Engineer: The target is a GTA-gp10 family protein from an unclassified Sphingomonas: MATANGEVSFEVDGTRHTLRYGINELCRLEDRLDIDVTAIAQKMAAGLNMRTLRTIFACGLGGDVGDEAAGTIINGVGLQIAGELVGEAMQAAFPSAEGKAQKPVKKPAGTGSTS

The starting design is a 94-residue minibinder: SEDEEEEEREELQAIFELIKLSFRLFFIILDDLDDEEGRRRARRLARRMKRIIRRRLSEEVREEFAQLIELLDAVESGASASEIRRLARELINN

Co-folded model of the target and the binder:
Amino acid sequence: MATANGEVSFEVDGTRHTLRYGINELCRLEDRLDIDVTAIAQKMAAGLNMRTLRTIFACGLGGDVGDEAAGTIINGVGLQIAGELVGEAMQAAFPSAEGKAQKPVKKPAGTGSTS
Amino acid sequence: SEDEEEEEREELQAIFELIKLSFRLFFIILDDLDDEEGRRRARRLARRMKRIIRRRLSEEVREEFAQLIELLDAVESGASASEIRRLARELINN
């Protein structure tokens, strides 16, 4: 689940990791794959590419995490979950106005008072 | 315009959702197609993904998904596991 600051956290073997796609991470990703982020996202959504996934994941982990270390983390969390985490983190980085513009409505367990 | 920027963001959100669903679907295709529960999950995902592609993507972007749509149609129509896996392999390497 994405946090309010655009990060997605997960755990592998007791170690917590965070994916984030801020401006710096996206620029690195575009530089490494030599296409823009929209094309990268389309490529990932329309077909699975393991090298592309590993690179996307590495860039989202930040810092000096290389592709091989990212691959190890992917193996630990599982490929299906890794792809879901990437999609979730990218959604958190590009929130829609619909999600940001709406005030939360209290969940009714009954007639709730608003305050 | 503000409306065009919001449409682009909503389109990106749809594409990111499709990333999540594509990984989920491909894993079912690899591991669970011989299982009736796996087949039902795959069909539900395929219908959801087709709706997203049809309703939330522009026509230009939708054309980039033509090969994926072929896979989704095969899943939804109940094609054989070997045919579905063939279509999935074509996507992975293109």

How does it sit?

Analyst: Every structure and effect here comes from computational prediction, not measurement. The binder lays helix 1 across the target's helices, with L12, I15, F16, I19 and F23 against a largely nonpolar surface that includes target A41, M44, L53 and F94. Alongside, binder Q13, E17 and K20 hydrogen-bond to target Q91. Helix 3 rests on target Q42, A45 and A46, and helix 4 reaches the loop residue L48.

Engineer: Could the binder swap L18->A weaken the interaction?

Analyst: Yes, it is predicted to. L18, in helix 1, only grazes target A45, yet with alanine the binder has no reliable placement. That contact doesn't explain the loss; perhaps the leucine supports the binder's own fold.

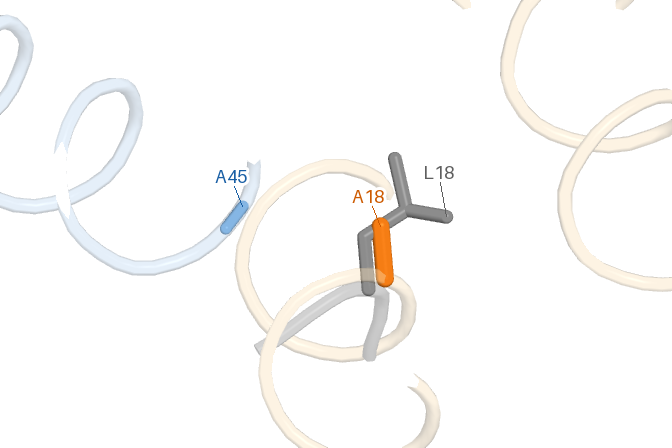
L18->A overlaid on the earlier pose near target A45, with the old side chain gray, the new one orange and target residues blue. Dashes in these pictures mark polar contacts in a single prediction; only those that persist from model to model count as bonds in the text.

Engineer: In which direction does K20->E push binding?

Analyst: Downward, in the prediction. K20, in helix 1, lies against target E84 and G87, forms a salt bridge with E88 and hydrogen-bonds to Q91. Glutamate leaves the pose uncertain, plausibly because that acidic patch repels it.

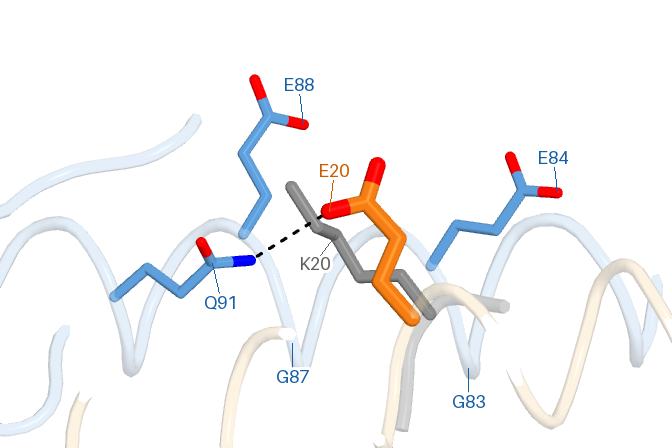
K20->E with target E84, G87, E88 and Q91.

Engineer: Would dropping E6->K from the panel mean missing a better binder?

Analyst: No, predicted binding is about the same. E6, early in helix 1, touches target A97 and hydrogen-bonds to its backbone. Lysine makes no lasting contact, so that bond appears dispensable.

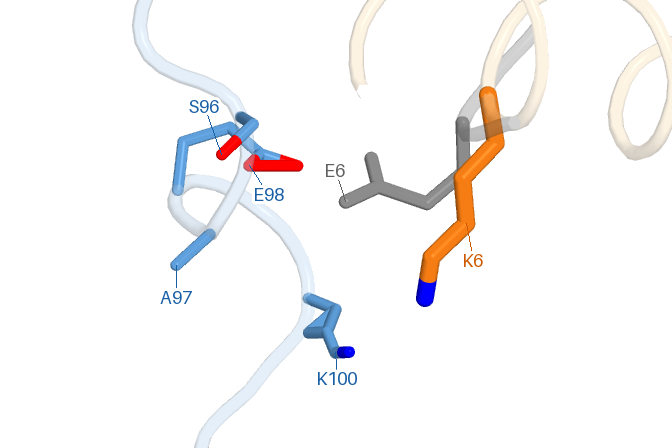
E6->K with target S96, A97, E98 and K100.

Engineer: Does S22->A do anything to binding?

Analyst: Yes, it weakens the modelled binding. The serine, in helix 1, hydrogen-bonds to the backbone of target A45. Alanine just brushes target L48, and the missing hydroxyl is the likely cost.

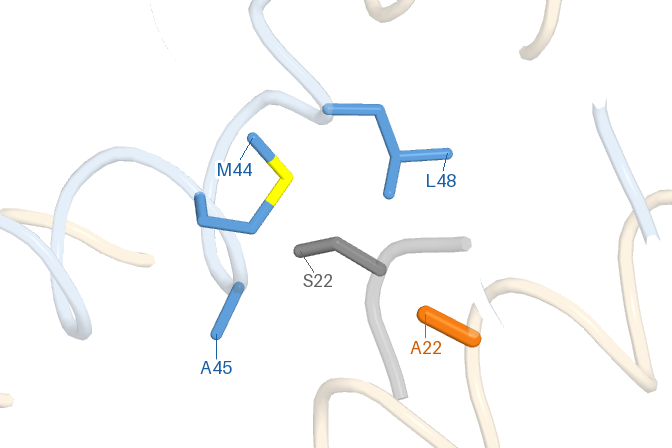
S22->A with target M44, A45 and L48.

Engineer: Could E6->D weaken the interaction?

Analyst: Unlikely; it is expected to stay similar. The shorter acid gives up target A97 and only skims K103, again suggesting that this position contributes little.

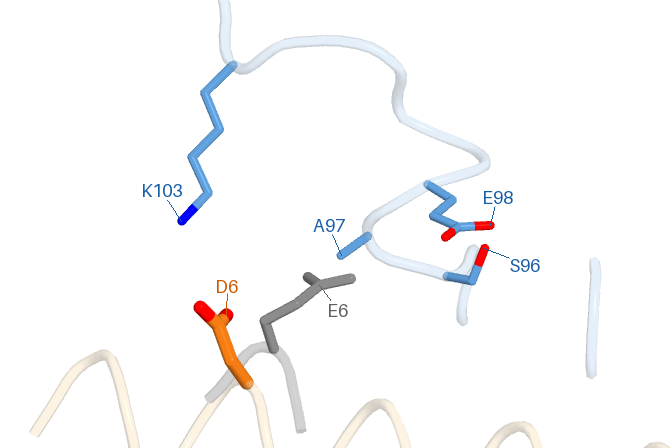
E6->D with target A97, E98 and K103.

Engineer: Which way does L12->F move binding?

Analyst: Down, as computed. L12, in helix 1, nestles against target T38 and F94. Phenylalanine trades these for a glancing touch on V37, and binder F23 loses target L79. The ring may be too bulky for the helix to seat as before.

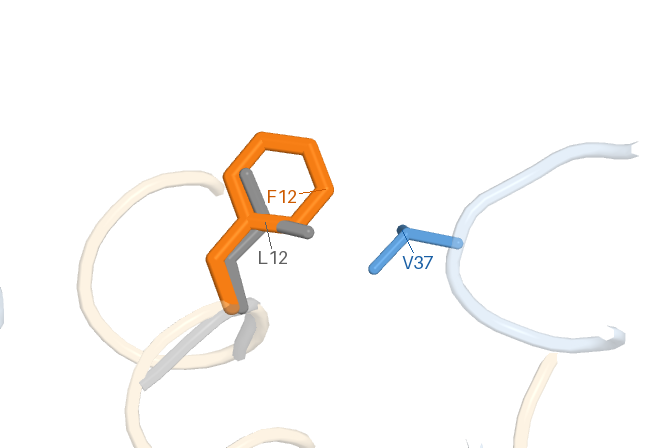
L12->F near target V37, with the old binder overlaid on the new pose.

Engineer: If I skip K20->Y, do I miss a better binder?

Analyst: No, predicted binding falls sharply, and no dependable pose emerges. A rigid, neutral ring presumably cannot replace a flexible, positive side chain beside target E84 and E88.

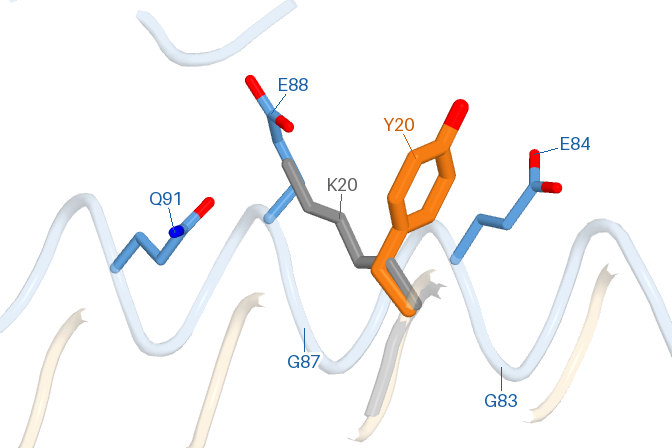
K20->Y overlaid on the earlier pose, with target E84, G87, E88 and Q91.

Engineer: Does F65->W make any difference?

Analyst: Yes, binding is predicted to weaken. F65, in helix 3, covers target Q42, A45 and A46. With tryptophan the binder cannot be placed with confidence, so crowding by the larger ring is only a guess.

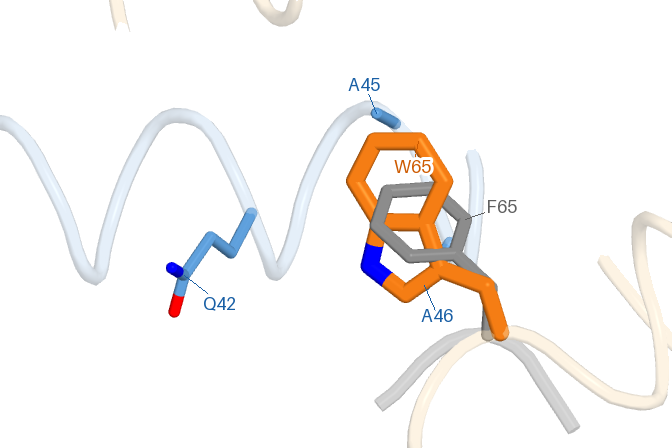
F65->W with target Q42, A45 and A46.

Engineer: Might F27->M loosen the interaction?

Analyst: Probably not; computed binding stays similar. F27, in helix 1, leans on target Q80. Methionine keeps that contact and adds L79 without evident benefit, so the starting design remains the incumbent.

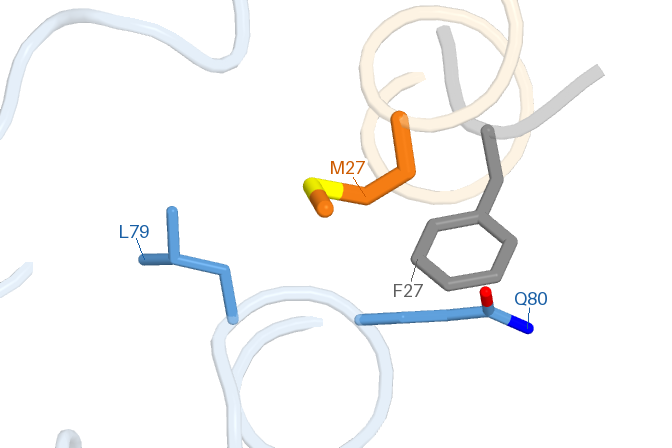
F27->M with target L79 and Q80.

Engineer: In which direction does F27->G push binding?

Analyst: Upward, in the prediction, making this the new incumbent. Glycine hardly reaches target Q80, but neighbouring binder F26 now meets target L79. Removing bulk may let that ring settle onto the leucine, outweighing glycine's usual cost to a helix.

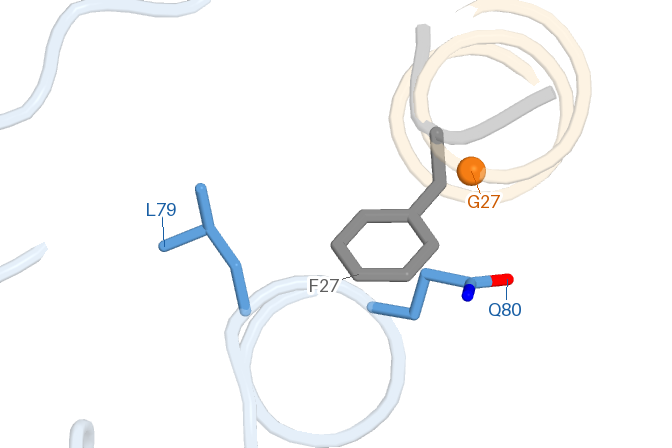
F27->G with target L79 and Q80.

Engineer: With G27 carried forward, would leaving out K20->G cost me a better binder?

Analyst: No, modelled binding declines. Lysine's packing along target E84, G87 and E88 and its bond to Q91 give way to faint contacts with G83, V86 and G87. The binder also shifts: its L12 moves from target T38 to V37, and its Q13 loses packing and a hydrogen bond at target Q91. The lysine seems to help hold the helix in register.

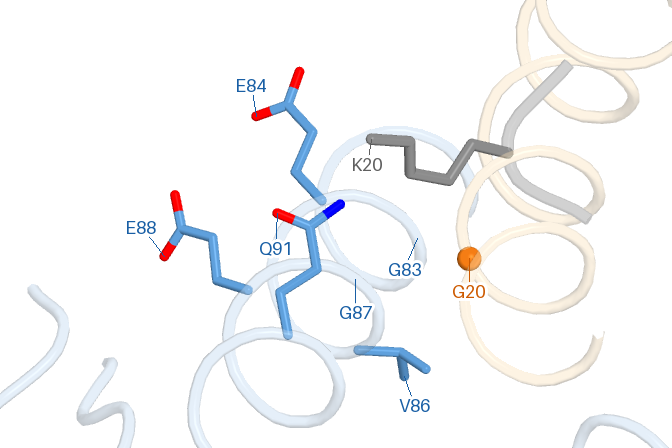
K20->G with target G83, E84, V86, G87, E88 and Q91.

Engineer: Does L68->Y affect binding at all?

Analyst: Yes, it is predicted to weaken it greatly. L68, in helix 3, sits on target A46, whereas tyrosine lies against L48. Binder Q13 and F16 also lose contacts with target Q91, suggesting that accommodating the ring disturbs helix 1.

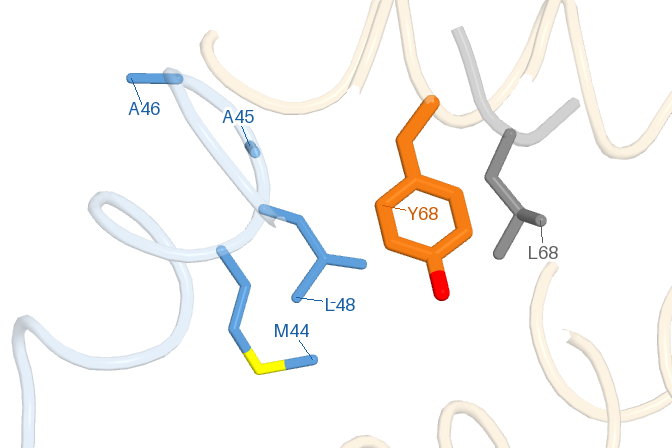
L68->Y with target A45, A46 and L48.

Engineer: Could F23->L weaken the interaction?

Analyst: Yes, the predicted loss is large. F23, in helix 1, fits among target M44, L48, L53, L79 and G83. Leucine no longer reaches L48 or L79, and binder Q13 loses part of its hold on target Q91. Being hydrophobic is apparently not enough without the ring's size and shape.

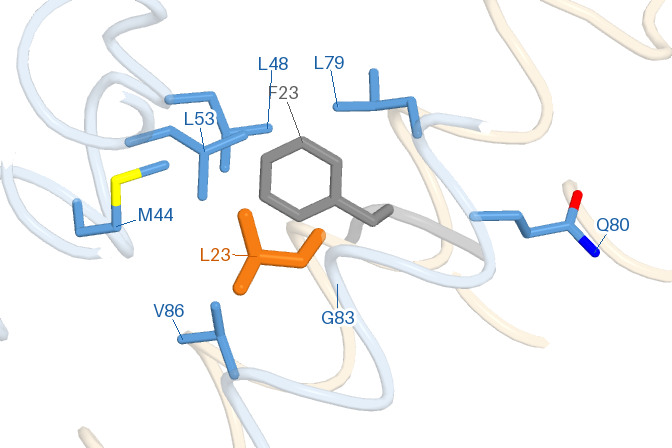
F23->L with target M44, L48, L53, L79 and G83.

Engineer: Where does F23->N take binding?

Analyst: Far downward, as modelled. Asparagine keeps only target G83. A small polar amide is probably a poor partner for the methionine and leucines that the ring covers.

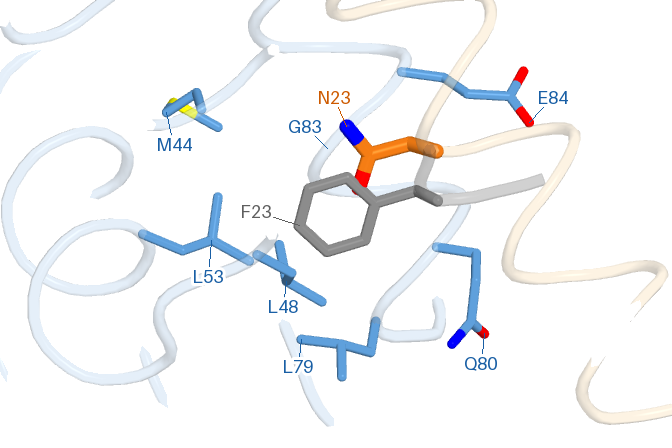
F23->N with target M44, L48, L53, L79 and G83.

Engineer: Suppose I drop K20->N. Am I missing a better binder?

Analyst: No, binding is expected to decline. Asparagine touches target E84 and bonds to its backbone, but misses G87, E88 and Q91. Binder E17 and S22 also lose their hydrogen bonds to target Q91 and A45, respectively. Polarity seems no substitute for lysine's reach and charge.

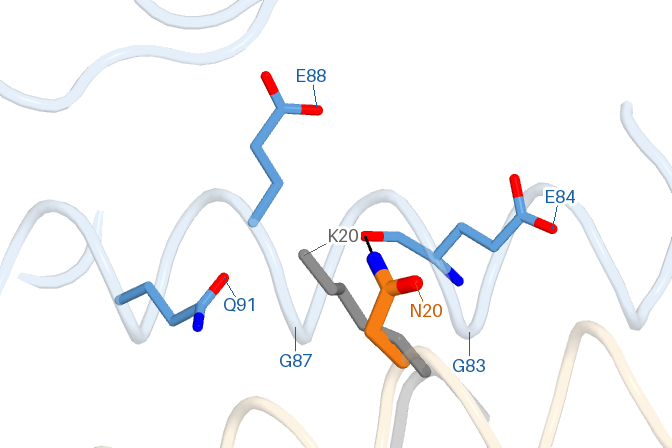
K20->N with target E84, G87, E88 and Q91.

Engineer: Does L68->K do anything to binding?

Analyst: Yes, it greatly strengthens predicted binding, and joins G27 in the incumbent. Lysine still rests on target A46 and adds hydrogen bonds to the backbone of A45 and G47, although binder L12 loses target T38. Its carbon chain likely stands in for leucine while its amine satisfies carbonyls exposed where the target helix ends.

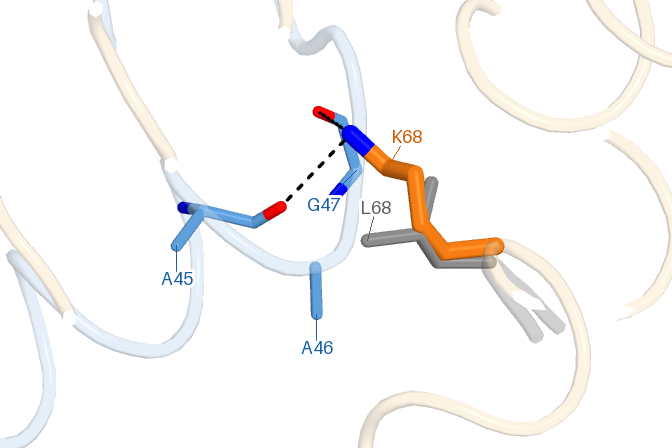
L68->K with target A45, A46 and G47.

Engineer: Could K20->P weaken that incumbent's interaction?

Analyst: Yes, severely, according to the prediction. Proline retains only target E84. Despite new contacts from binder L12 and F16, binder R9 and Q13 lose hydrogen bonds to target P95 and Q91, respectively. Beyond removing lysine's reach and charge, proline probably distorts helix 1.

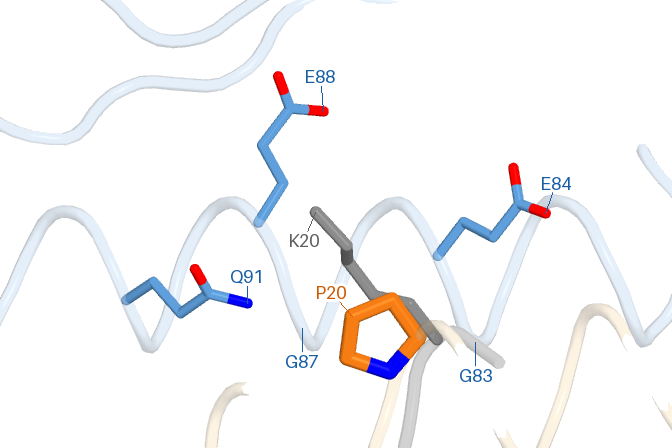
K20->P with target E84, G87, E88 and Q91.

Engineer: Which way does binding go in the L91->N trial?

Analyst: Nowhere much, as computed, so the incumbent stays. Binder L91, in helix 4, lies against target G47 and L48 and pairs backbone to backbone with L48. Asparagine keeps that bond and exchanges the packing for a hydrogen bond to target A46's backbone, while binder K68 loses its bond to target G47. The gains and losses may cancel.

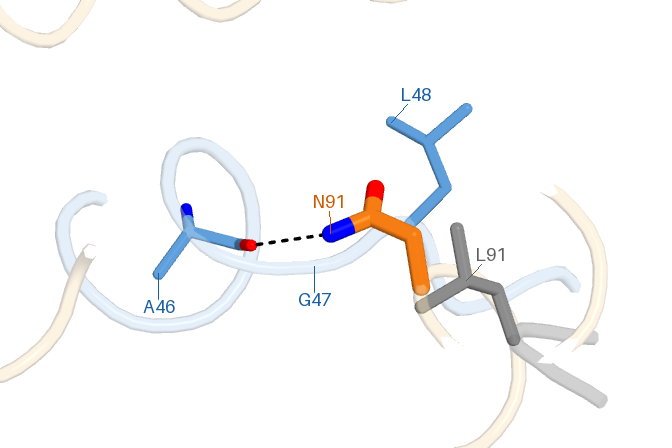
L91->N with target A46, G47 and L48.

Engineer: Which design is best overall?

Analyst: The one carrying F27->G/L68->K. It has a confidently modelled interface and is predicted to bind far better than the start: SEDEEEEEREELQAIFELIKLSFRLFGIILDDLDDEEGRRRARRLARRMKRIIRRRLSEEVREEFAQKIELLDAVESGASASEIRRLARELINN

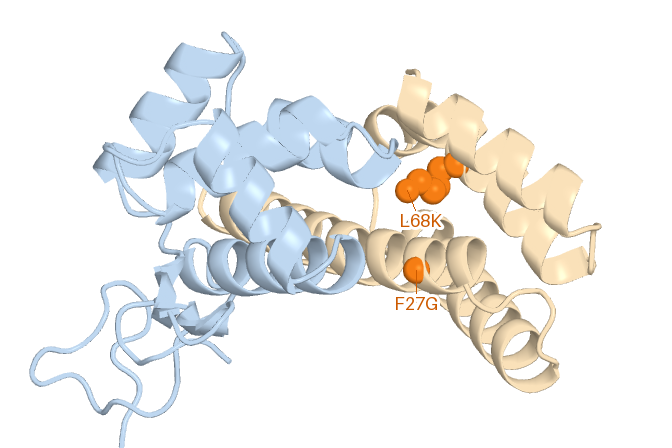
The whole final complex, with the target pale blue, the binder pale orange and the F27->G/L68->K positions as orange spheres.

Engineer: So what does this target want from a binder?

Analyst: The predictions favor a helix with a nonpolar face and a polar flank. On the face, binder F23 fills the hydrophobic patch around target M44, L48, L53 and L79. Binder I15, F16, I19 and F26 extend that face, though no swap tests them. On the flank, binder K20 outperforms every replacement tried, supplying a long, positive side chain by target E84 and E88 and joining binder Q13 and E17 around target Q91.

Elsewhere on the binder, they favor lysine at 68 to donate hydrogen bonds to the target's backbone, and glycine at 27. Serine beats alanine at 22 in the starting design, although its bond is not seen in the final interface. Positions 6 and 91 tolerate the swaps tried. The predictions argue against bulkier aromatics at 12, 65 and 68, trimming L18 to alanine, shrinking F23 or giving up K20.